# Minibinder design against sporulation initiation phosphotransferase F

The starting design is a 63-residue minibinder that lies across a largely helical face of its target, the bacterial sporulation initiation phosphotransferase F. All structures and binding outcomes here are computed, and none has been measured.

Target sequence: MAKILVVDDSKLIVAMLTDVLSSAGHEVKAAYNGAEAIAELRKEKPDLIFMDIQMPGIDGHTTAKLISMDKKFERTPIIVFSSLKSPEMMELSKKVGAVIHLNKDASKEKILYTVDEALKISDPGSKQS

Starting binder sequence: PNFFFANYLFISEEQLESMSKKQLEILIDFIEDIMEDMDKGEEEEYEELKKMFKVLKKQKEKQ

Here is the predicted structure of the unmutated complex.
Amino acid sequence: MAKILVVDDSKLIVAMLTDVLSSAGHEVKAAYNGAEAIAELRKEKPDLIFMDIQMPGIDGHTTAKLISMDKKFERTPIIVFSSLKSPEMMELSKKVGAVIHLNKDASKEKILYTVDEALKISDPGSKQS
Amino acid sequence: PNFFFANYLFISEEQLESMSKKQLEILIDFIEDIMEDMDKGEEEEYEELKKMFKVLKKQKEKQ
């Protein structure tokens, strides 16, 4: 059980992720752009964030970077959920520690597995680096 | 590619123009909070945030 923020400008993607994650017992909030995501996370800190890259306004990379620069949220895992398949992006995501890259063609099972792995990183009192 | 980690605080003119005044205000307020809490040794990150802050404020003034 976790509080998950889903950020994507596609209503279809938000609906799919919400269905998958809620059926697994997670509480899901939605945002449809980077500014809405920031407003929502300031109201209630999520345990995990799904972040699309290609969005109008600030994109997902810039949004994720801004969030990671705030000390209140620097340890909140961010799953980048994208159609982009860049090995350099995936390796760069590992170096920041709080960003996991997942492709949008991932199965329901892969999505849920990735959430479980990300939440292990964010356990209360866990040490991340 | 080597610069993407240090410089992906990027926003295009098209992205700026697509944002509402409220969206700009949310981002500006958030960036101010981050900059107020930054430590010594974060000068490069501070300067990147300051650049984005100025660009967002300029866009908000147009709207």

The binder's second helix lays Ile26, Leu27, Phe30, Ile31 and Ile34 along a mostly nonpolar target surface that includes Ala35, Ile38, Ile58, Leu66 and Met69. Binder Met19 covers target Gly57 and Ile58, while the binder's second strand and third helix both reach target Leu66 and Met69. Acidic binder residues pair with target Arg42 and Lys71.

Each candidate is made from, and compared with, the best design so far, called the baseline. Edits always refer to binder positions.

## Phe4→Ile + Phe5→His

The sequence containing Phe4→Ile + Phe5→His is predicted to bind about as tightly as the baseline. Both positions lie in the first strand and make no lasting contact with the target before or after, which probably explains the indifference. The edits are not kept.

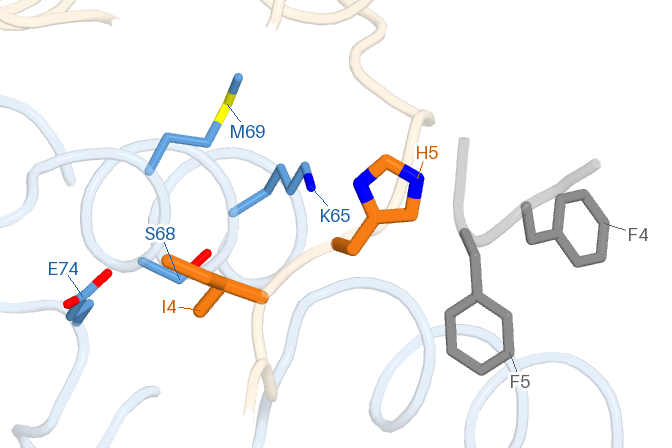
Phe4→Ile + Phe5→His near target Lys65, Ser68, Met69 and Glu74, with old side chains in gray (overlaid on the new pose), new ones in orange and target residues in blue. Throughout, dashed lines are the polar contacts of just the one model drawn; the text follows the consensus of the predictions, so the two can differ.

## Met19→Tyr + Phe30→Glu

Met19→Tyr + Phe30→Glu is expected to weaken the complex. In its loop, Tyr19 leaves target Gly57 and Ile58 for Asn33, Ala35 and a hydrogen bond to Asp59. Phe30 fills a pocket formed by target Ile38, Arg42, Leu66, Ile67, Asp70 and Phe73. Glu30 retains Ile38 and forms a salt bridge with Arg42, but puts negative charge beside Asp70. The new polar bonds seem not to repay the lost nonpolar contact, and the baseline stands.

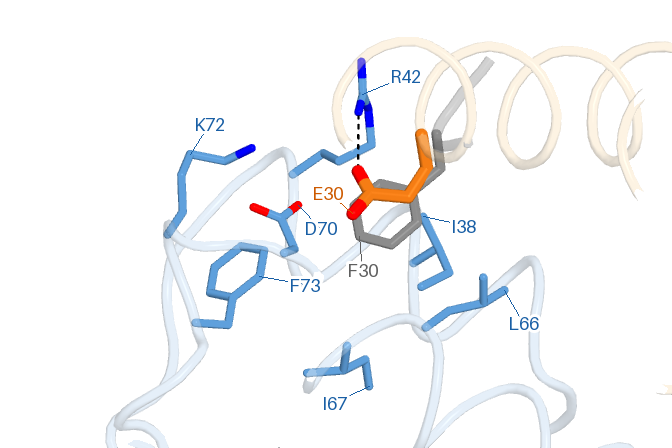
Phe30→Glu among target Ile38, Arg42, Leu66, Asp70 and Phe73.

## Gln23→Arg + Phe30→Met

Introduced into the baseline, Gln23→Arg + Phe30→Met produces a large predicted loss in binding. Gln23, in the second helix, normally hydrogen-bonds to target Asn33 and rests on Ala35, while Phe30 occupies the pocket. The candidate cannot be placed reliably on the target, so there are no new contacts to explain the loss. It is dropped.

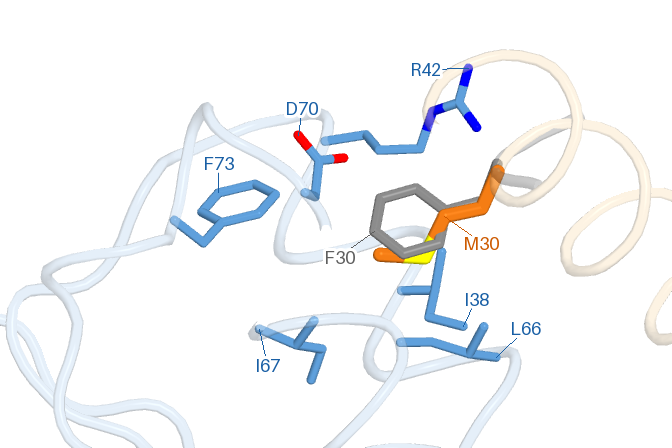
Phe30→Met with target Ile38, Arg42, Leu66, Ile67, Asp70 and Phe73.

## Phe30→Tyr + Ile34→Glu

The binder is changed by Phe30→Tyr + Ile34→Glu, and its modelled binding is impaired. Tyr30 hydrogen-bonds to target Asp70 but no longer reaches Ile67 or Phe73. Glu34 keeps the isoleucine's contacts with target Met69 and Asp70 and bonds to the Asp70 backbone, yet brings a like charge close to that side chain. Repulsion or poorer pocket contact could be responsible. Neither edit is kept.

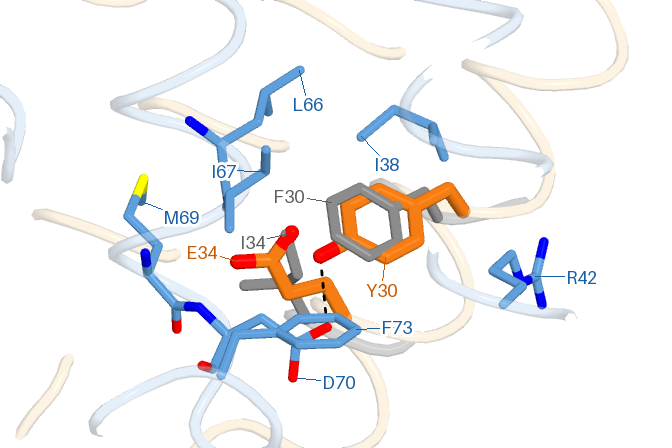
Phe30→Tyr + Ile34→Glu beside target Ile38, Arg42, Met69, Asp70 and Phe73.

## Ala6→Gly + Leu27→Ile

The sequence containing Ala6→Gly + Leu27→Ile is predicted to bind more tightly. Position 6, in the first strand, has no persistent target contact either way. Ile27 meets target Ala35 and Ile58 just as leucine does, and binder Gln15 loses its hydrogen bond to the target Gly57 backbone. Isoleucine's branching may fit this nonpolar patch better, but the contacts do not explain the gain or assign it to either edit. This candidate becomes the baseline.

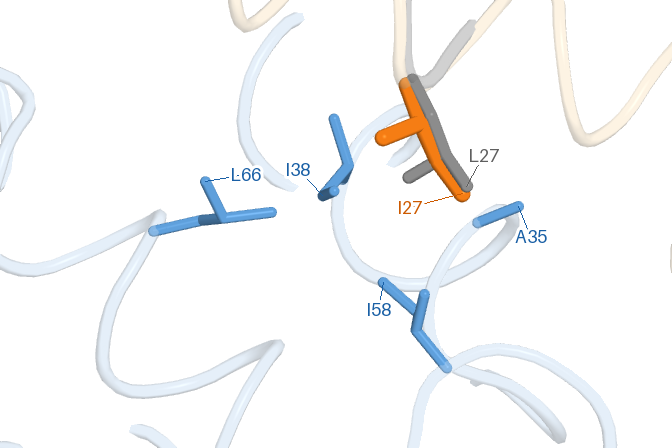
Leu27→Ile with target Ala35, Ile38, Ile58 and Leu66.

## Met19→Arg + Ile26→Ala

Met19→Arg + Ile26→Ala is expected to weaken the complex greatly. Arg19 trades contact with target Gly57 and Ile58 for a salt bridge to Asp59. Ile26 spans target Ala35, Ile38 and Ala39, whereas the short Ala26 only grazes Ile38 and Arg42. Stripping two nonpolar patches plausibly costs far more than the salt bridge returns. The baseline stands.

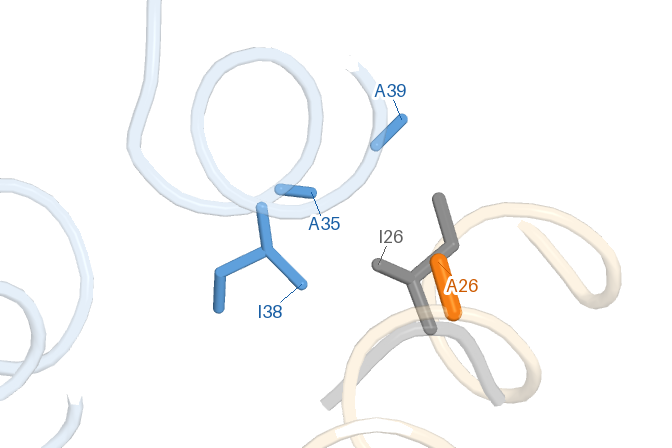
Ile26→Ala opposite target Ala35, Ile38 and Ala39.

## Phe30→Gln + Ile31→Val

In the baseline, Phe30→Gln + Ile31→Val produces a predicted loss in binding. Gln30 hydrogen-bonds to target Arg42, Asp70 and the Leu66 backbone, but its nonpolar contact shrinks to Ile38. The smaller Val31 hardly reaches target Leu66, which Ile31 covers. Hydrogen bonds again appear to be a poor exchange for nonpolar surface, and the edits are discarded.

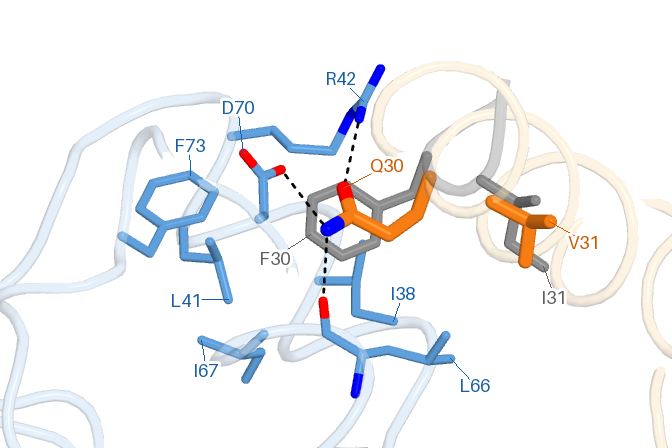
Phe30→Gln + Ile31→Val among target Ile38, Arg42, Leu66 and Asp70.

## Tyr8→Gly + Asp39→Pro

With Tyr8→Gly + Asp39→Pro, there is little net effect on computed binding. Both are loop positions. In the current baseline Tyr8 lies against target Leu92, Lys95 and Val96, and glycine leaves only faint contact in that region. Pro39 touches target Lys71 in place of the aspartate's salt bridge. These interactions may be dispensable, or the two edits may offset each other. The baseline is unchanged.

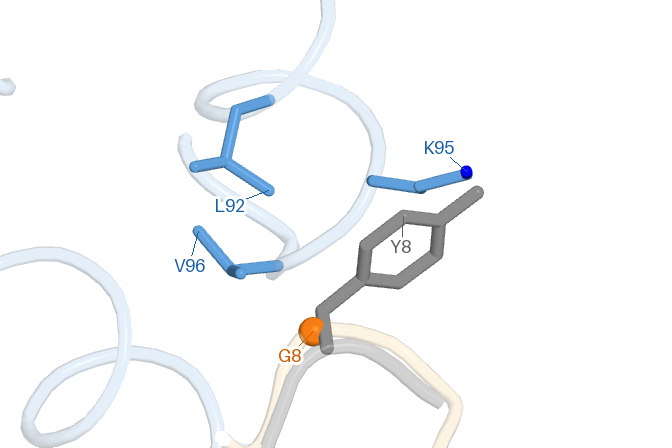
Tyr8→Gly opposite target Leu92, Lys95 and Val96.

## Phe30→Ile + Glu45→Gln

The sequence containing Phe30→Ile + Glu45→Gln is predicted to bind with roughly unchanged tightness. Of the target's pocket residues, Ile30 holds only Ile38, while Gln45 in the third helix keeps the glutamate's contact with target Met69. Binder Ile34 replaces Ile31 against target Leu66. The contacts do not fully explain this tolerance, but the ring is evidently not essential, and staying nonpolar may matter more. The edits are not kept.

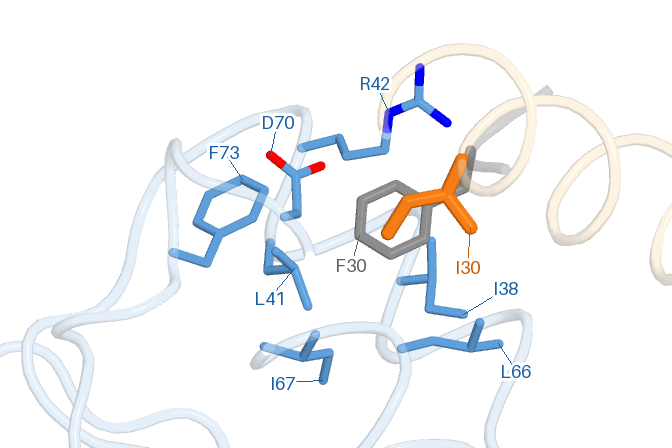
Phe30→Ile among target Ile38, Leu41, Arg42, Leu66 and Phe73.

## Ile26→Gln + Asp29→Trp

Ile26→Gln + Asp29→Trp is expected to weaken the complex. Gln26 keeps target Ala39 but loses Ala35 and Ile38. Further along the second helix, Trp29 leans on target Arg42, which Asp29 only brushes. That addition seems not to make up for a polar residue over the nonpolar patch. The baseline stands.

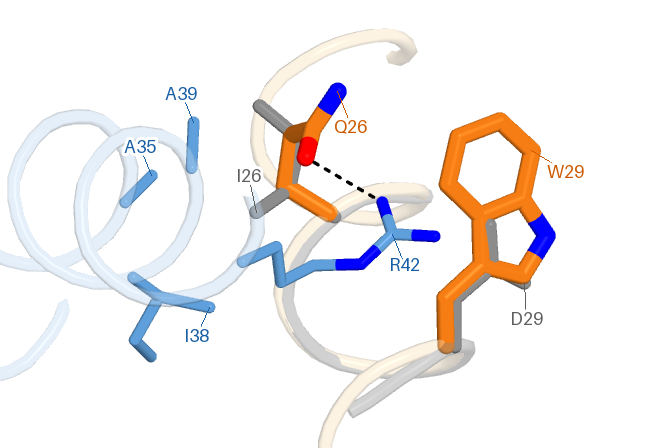
Ile26→Gln + Asp29→Trp with target Ala35, Ile38, Ala39 and Arg42.

## Asp29→Glu + Asp37→Glu

Introduced into the baseline, Asp29→Glu + Asp37→Glu produces no clear change in predicted binding. The longer Glu29 reaches target Arg42 to form a salt bridge, and position 37 keeps its backbone hydrogen bond to target Lys71. The new bridge may add little because Arg42 already pairs with binder Asp33. Neither edit is carried forward.

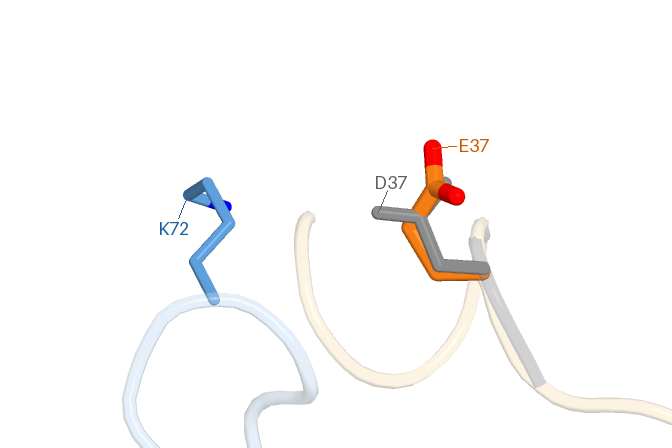
Asp37→Glu near target Lys72.

## Ile26→Ala + Met52→Gln

The binder is changed by Ile26→Ala + Met52→Gln, and modelled binding is severely impaired. No trustworthy arrangement of the complex emerges, so new contacts cannot be read. In the baseline, Ile26 covers target Ala35, Ile38 and Ala39, and Met52 in the third helix meets target Leu66. Losing nonpolar character at both sites is a plausible cause. The candidate is dropped.

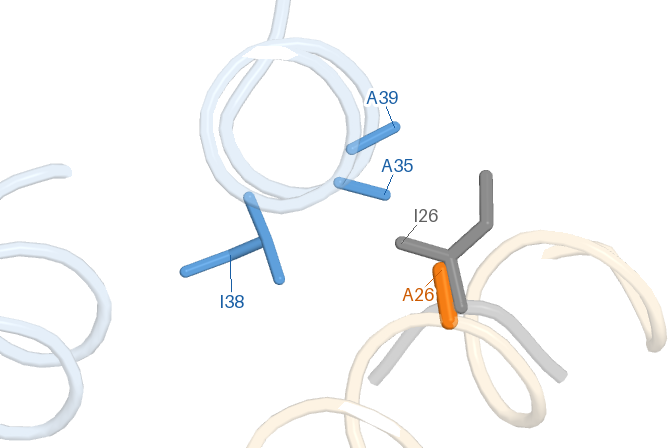
Ile26→Ala with target Ala35, Ile38 and Ala39.

## Gln23→Glu + Asp29→Pro

The sequence containing Gln23→Glu + Asp29→Pro is predicted to bind much more loosely. Local contacts hardly change: Glu23 stays on target Ala35, and position 29 still only skims target Arg42. Farther off, binder Leu9 loses target Lys65 and Leu66. Proline lacks the backbone NH that a helix needs and may distort the main binding helix, though the new charge at 23 could also contribute. The baseline stands.

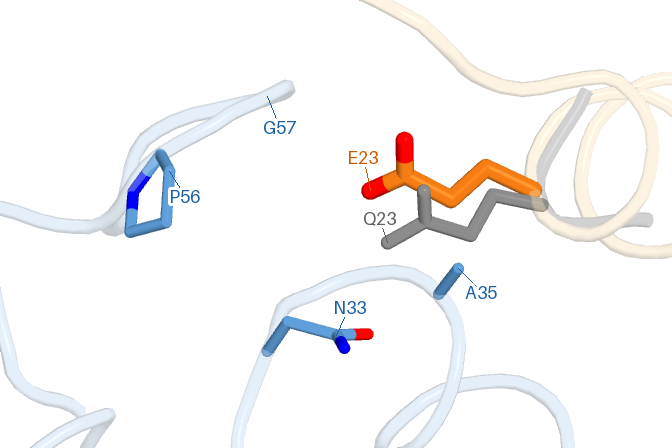
Gln23→Glu near target Asn33, Ala35, Pro56 and Gly57.

## Met19→Lys + Glu42→Val

Met19→Lys + Glu42→Val is expected to weaken the complex greatly. Like arginine, Lys19 abandons target Gly57 and Ile58 to pair with Asp59, and binder Ser18 loses its hydrogen bond to the Gly57 backbone. Val42, in a loop, gives up the glutamate's salt bridge to target Lys71 and finds no replacement. Both changes could contribute, and neither is kept.

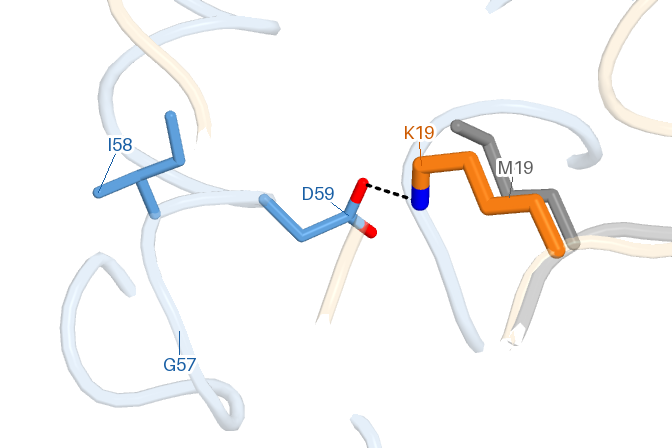
Met19→Lys with target Gly57, Ile58 and Asp59.

## Ile11→Ala + Met19→Phe

In the baseline, Ile11→Ala + Met19→Phe produces a large predicted loss in binding. Ala11, in the second strand, loses a light touch on target Ile58, while Phe19 keeps target Gly57 and Ile58. Binder Tyr8 and Leu9 also shed some contacts. The local changes explain little, though a rigid ring may fit less well than flexible methionine, or Ile11 may support the fold. The edits are discarded.

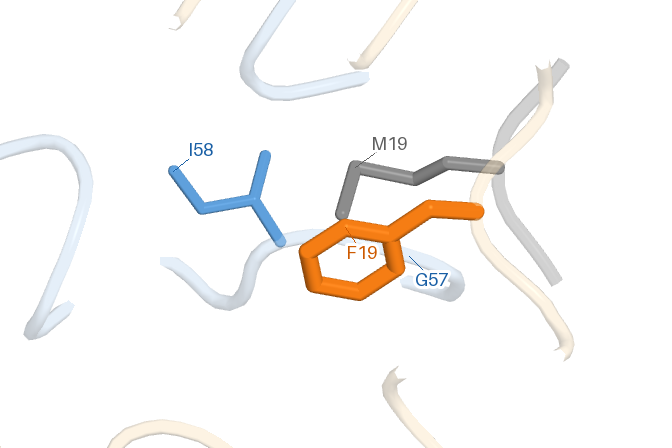
Met19→Phe against target Gly57 and Ile58.

## Asp33→Phe + Leu49→Asn

With Asp33→Phe + Leu49→Asn, computed binding is severely impaired. Phe33 forfeits the second helix's salt bridge to target Arg42 and only skirts Arg42 and Asp70. In the third helix, polar Asn49 makes marginal contact with target Leu66 and Met69, where leucine sits firmly on Met69. Each edit removes a chemically well-matched interaction, so either could be responsible. The baseline stands.

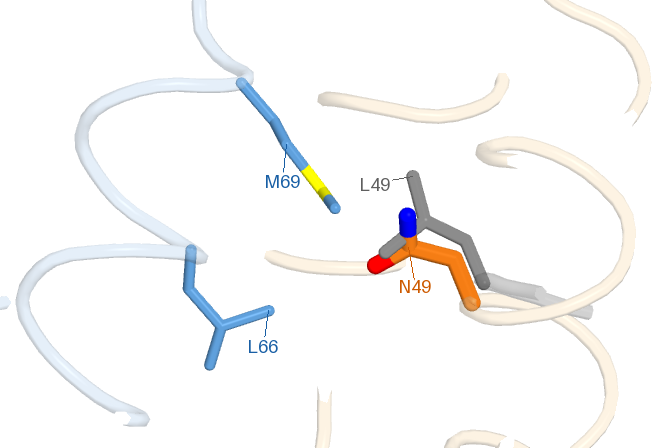
Leu49→Asn opposite target Leu66 and Met69.

## Leu9→Tyr + Phe30→Val

The sequence containing Leu9→Tyr + Phe30→Val is predicted to bind more loosely. Tyr9 has a backbone hydrogen bond to target Thr62 but lacks leucine's contacts with Lys65, Leu66 and Met69. Val30 retains only target Ile38. Ile30 does the same without a net penalty, which casts suspicion on Tyr9, although valine's smaller size may also matter. The edits are not kept.

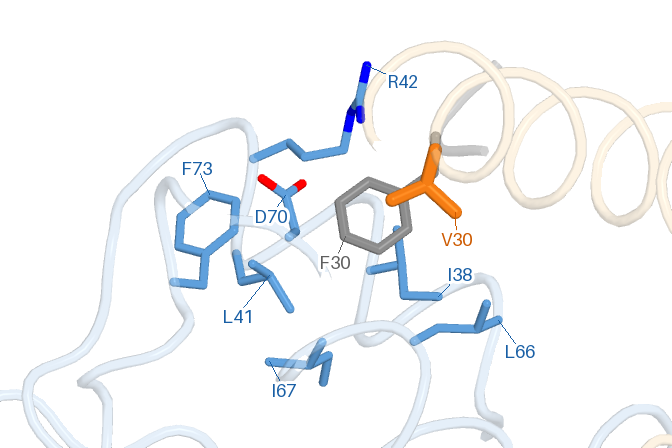
Phe30→Val among target Ile38, Leu41, Arg42, Leu66 and Phe73.

## Tyr8→Gly + Gln15→Gly

Tyr8→Gly + Gln15→Gly is expected to strengthen the complex. Gly8 gives up target Leu92, Lys95 and Val96 and forms a backbone hydrogen bond to Thr62. In the first helix, Gly15 keeps only a trace of the glutamine's contact with target Gly57. Removing bulk may let the intervening strand settle against the target, but the contacts do not establish this. Gly8 gives no gain when paired with Pro39, so it cannot take sole credit. This candidate becomes the baseline.

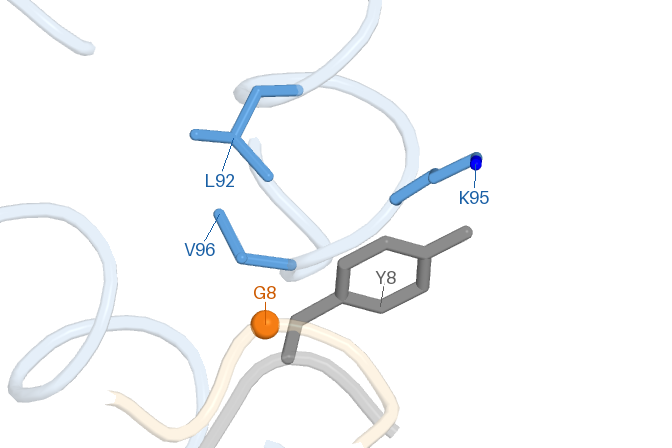
Tyr8→Gly with target Leu92, Lys95 and Val96.

## The final design

The best design carries Ala6→Gly + Tyr8→Gly + Gln15→Gly + Leu27→Ile. It is predicted to bind more tightly than the starting design, and its interface is modelled with confidence.

Final binder sequence: PNFFFGNGLFISEEGLESMSKKQLEIIIDFIEDIMEDMDKGEEEEYEELKKMFKVLKKQKEKQ

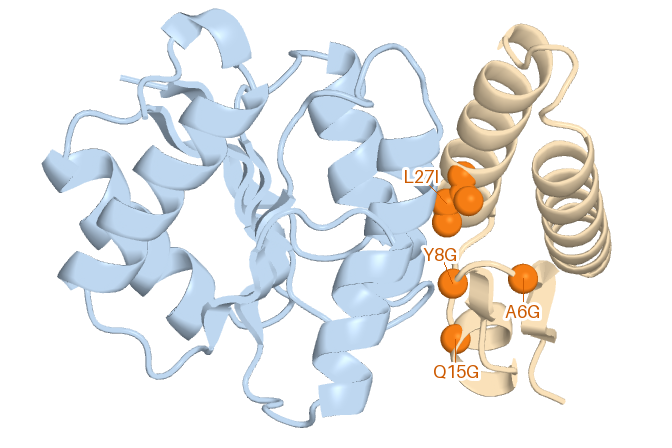
The whole final complex, with the target in pale blue, the binder in pale orange and the side chains that differ from the start as orange spheres.

## What the target wants from a binder

Because the edits come in pairs, preferences at single positions are inferences. The predictions favor an intact second helix with a nonpolar face: Ile26 over target Ala35, Ile38 and Ala39, Ile27 against Ala35 and Ile58, and Ile31 and Ile34 on Leu66 and Met69 respectively. Binder position 30 suits phenylalanine in the pocket between target Ile38 and Phe73, with isoleucine the only replacement tolerated among those tried.

Around this helix, the predictions favor binder Met19 over target Gly57 and Ile58, neutral Gln23 on target Ala35, and nonpolar Leu9, Leu49 and Met52 around target Leu66 and Met69. The backbone at binder positions 8 and 10 bonds to target Thr62, and positions 8 and 15 need no large side chain. Binder Asp33 and Glu42 are best left acidic, facing target Arg42 and Lys71.

The predictions disfavor trading nonpolar contact for salt bridges or hydrogen bonds, and placing new negative charge beside target Asp70. On the binder, they argue against small or polar residues at 26, charged or aromatic residues at 19, and proline within the second helix.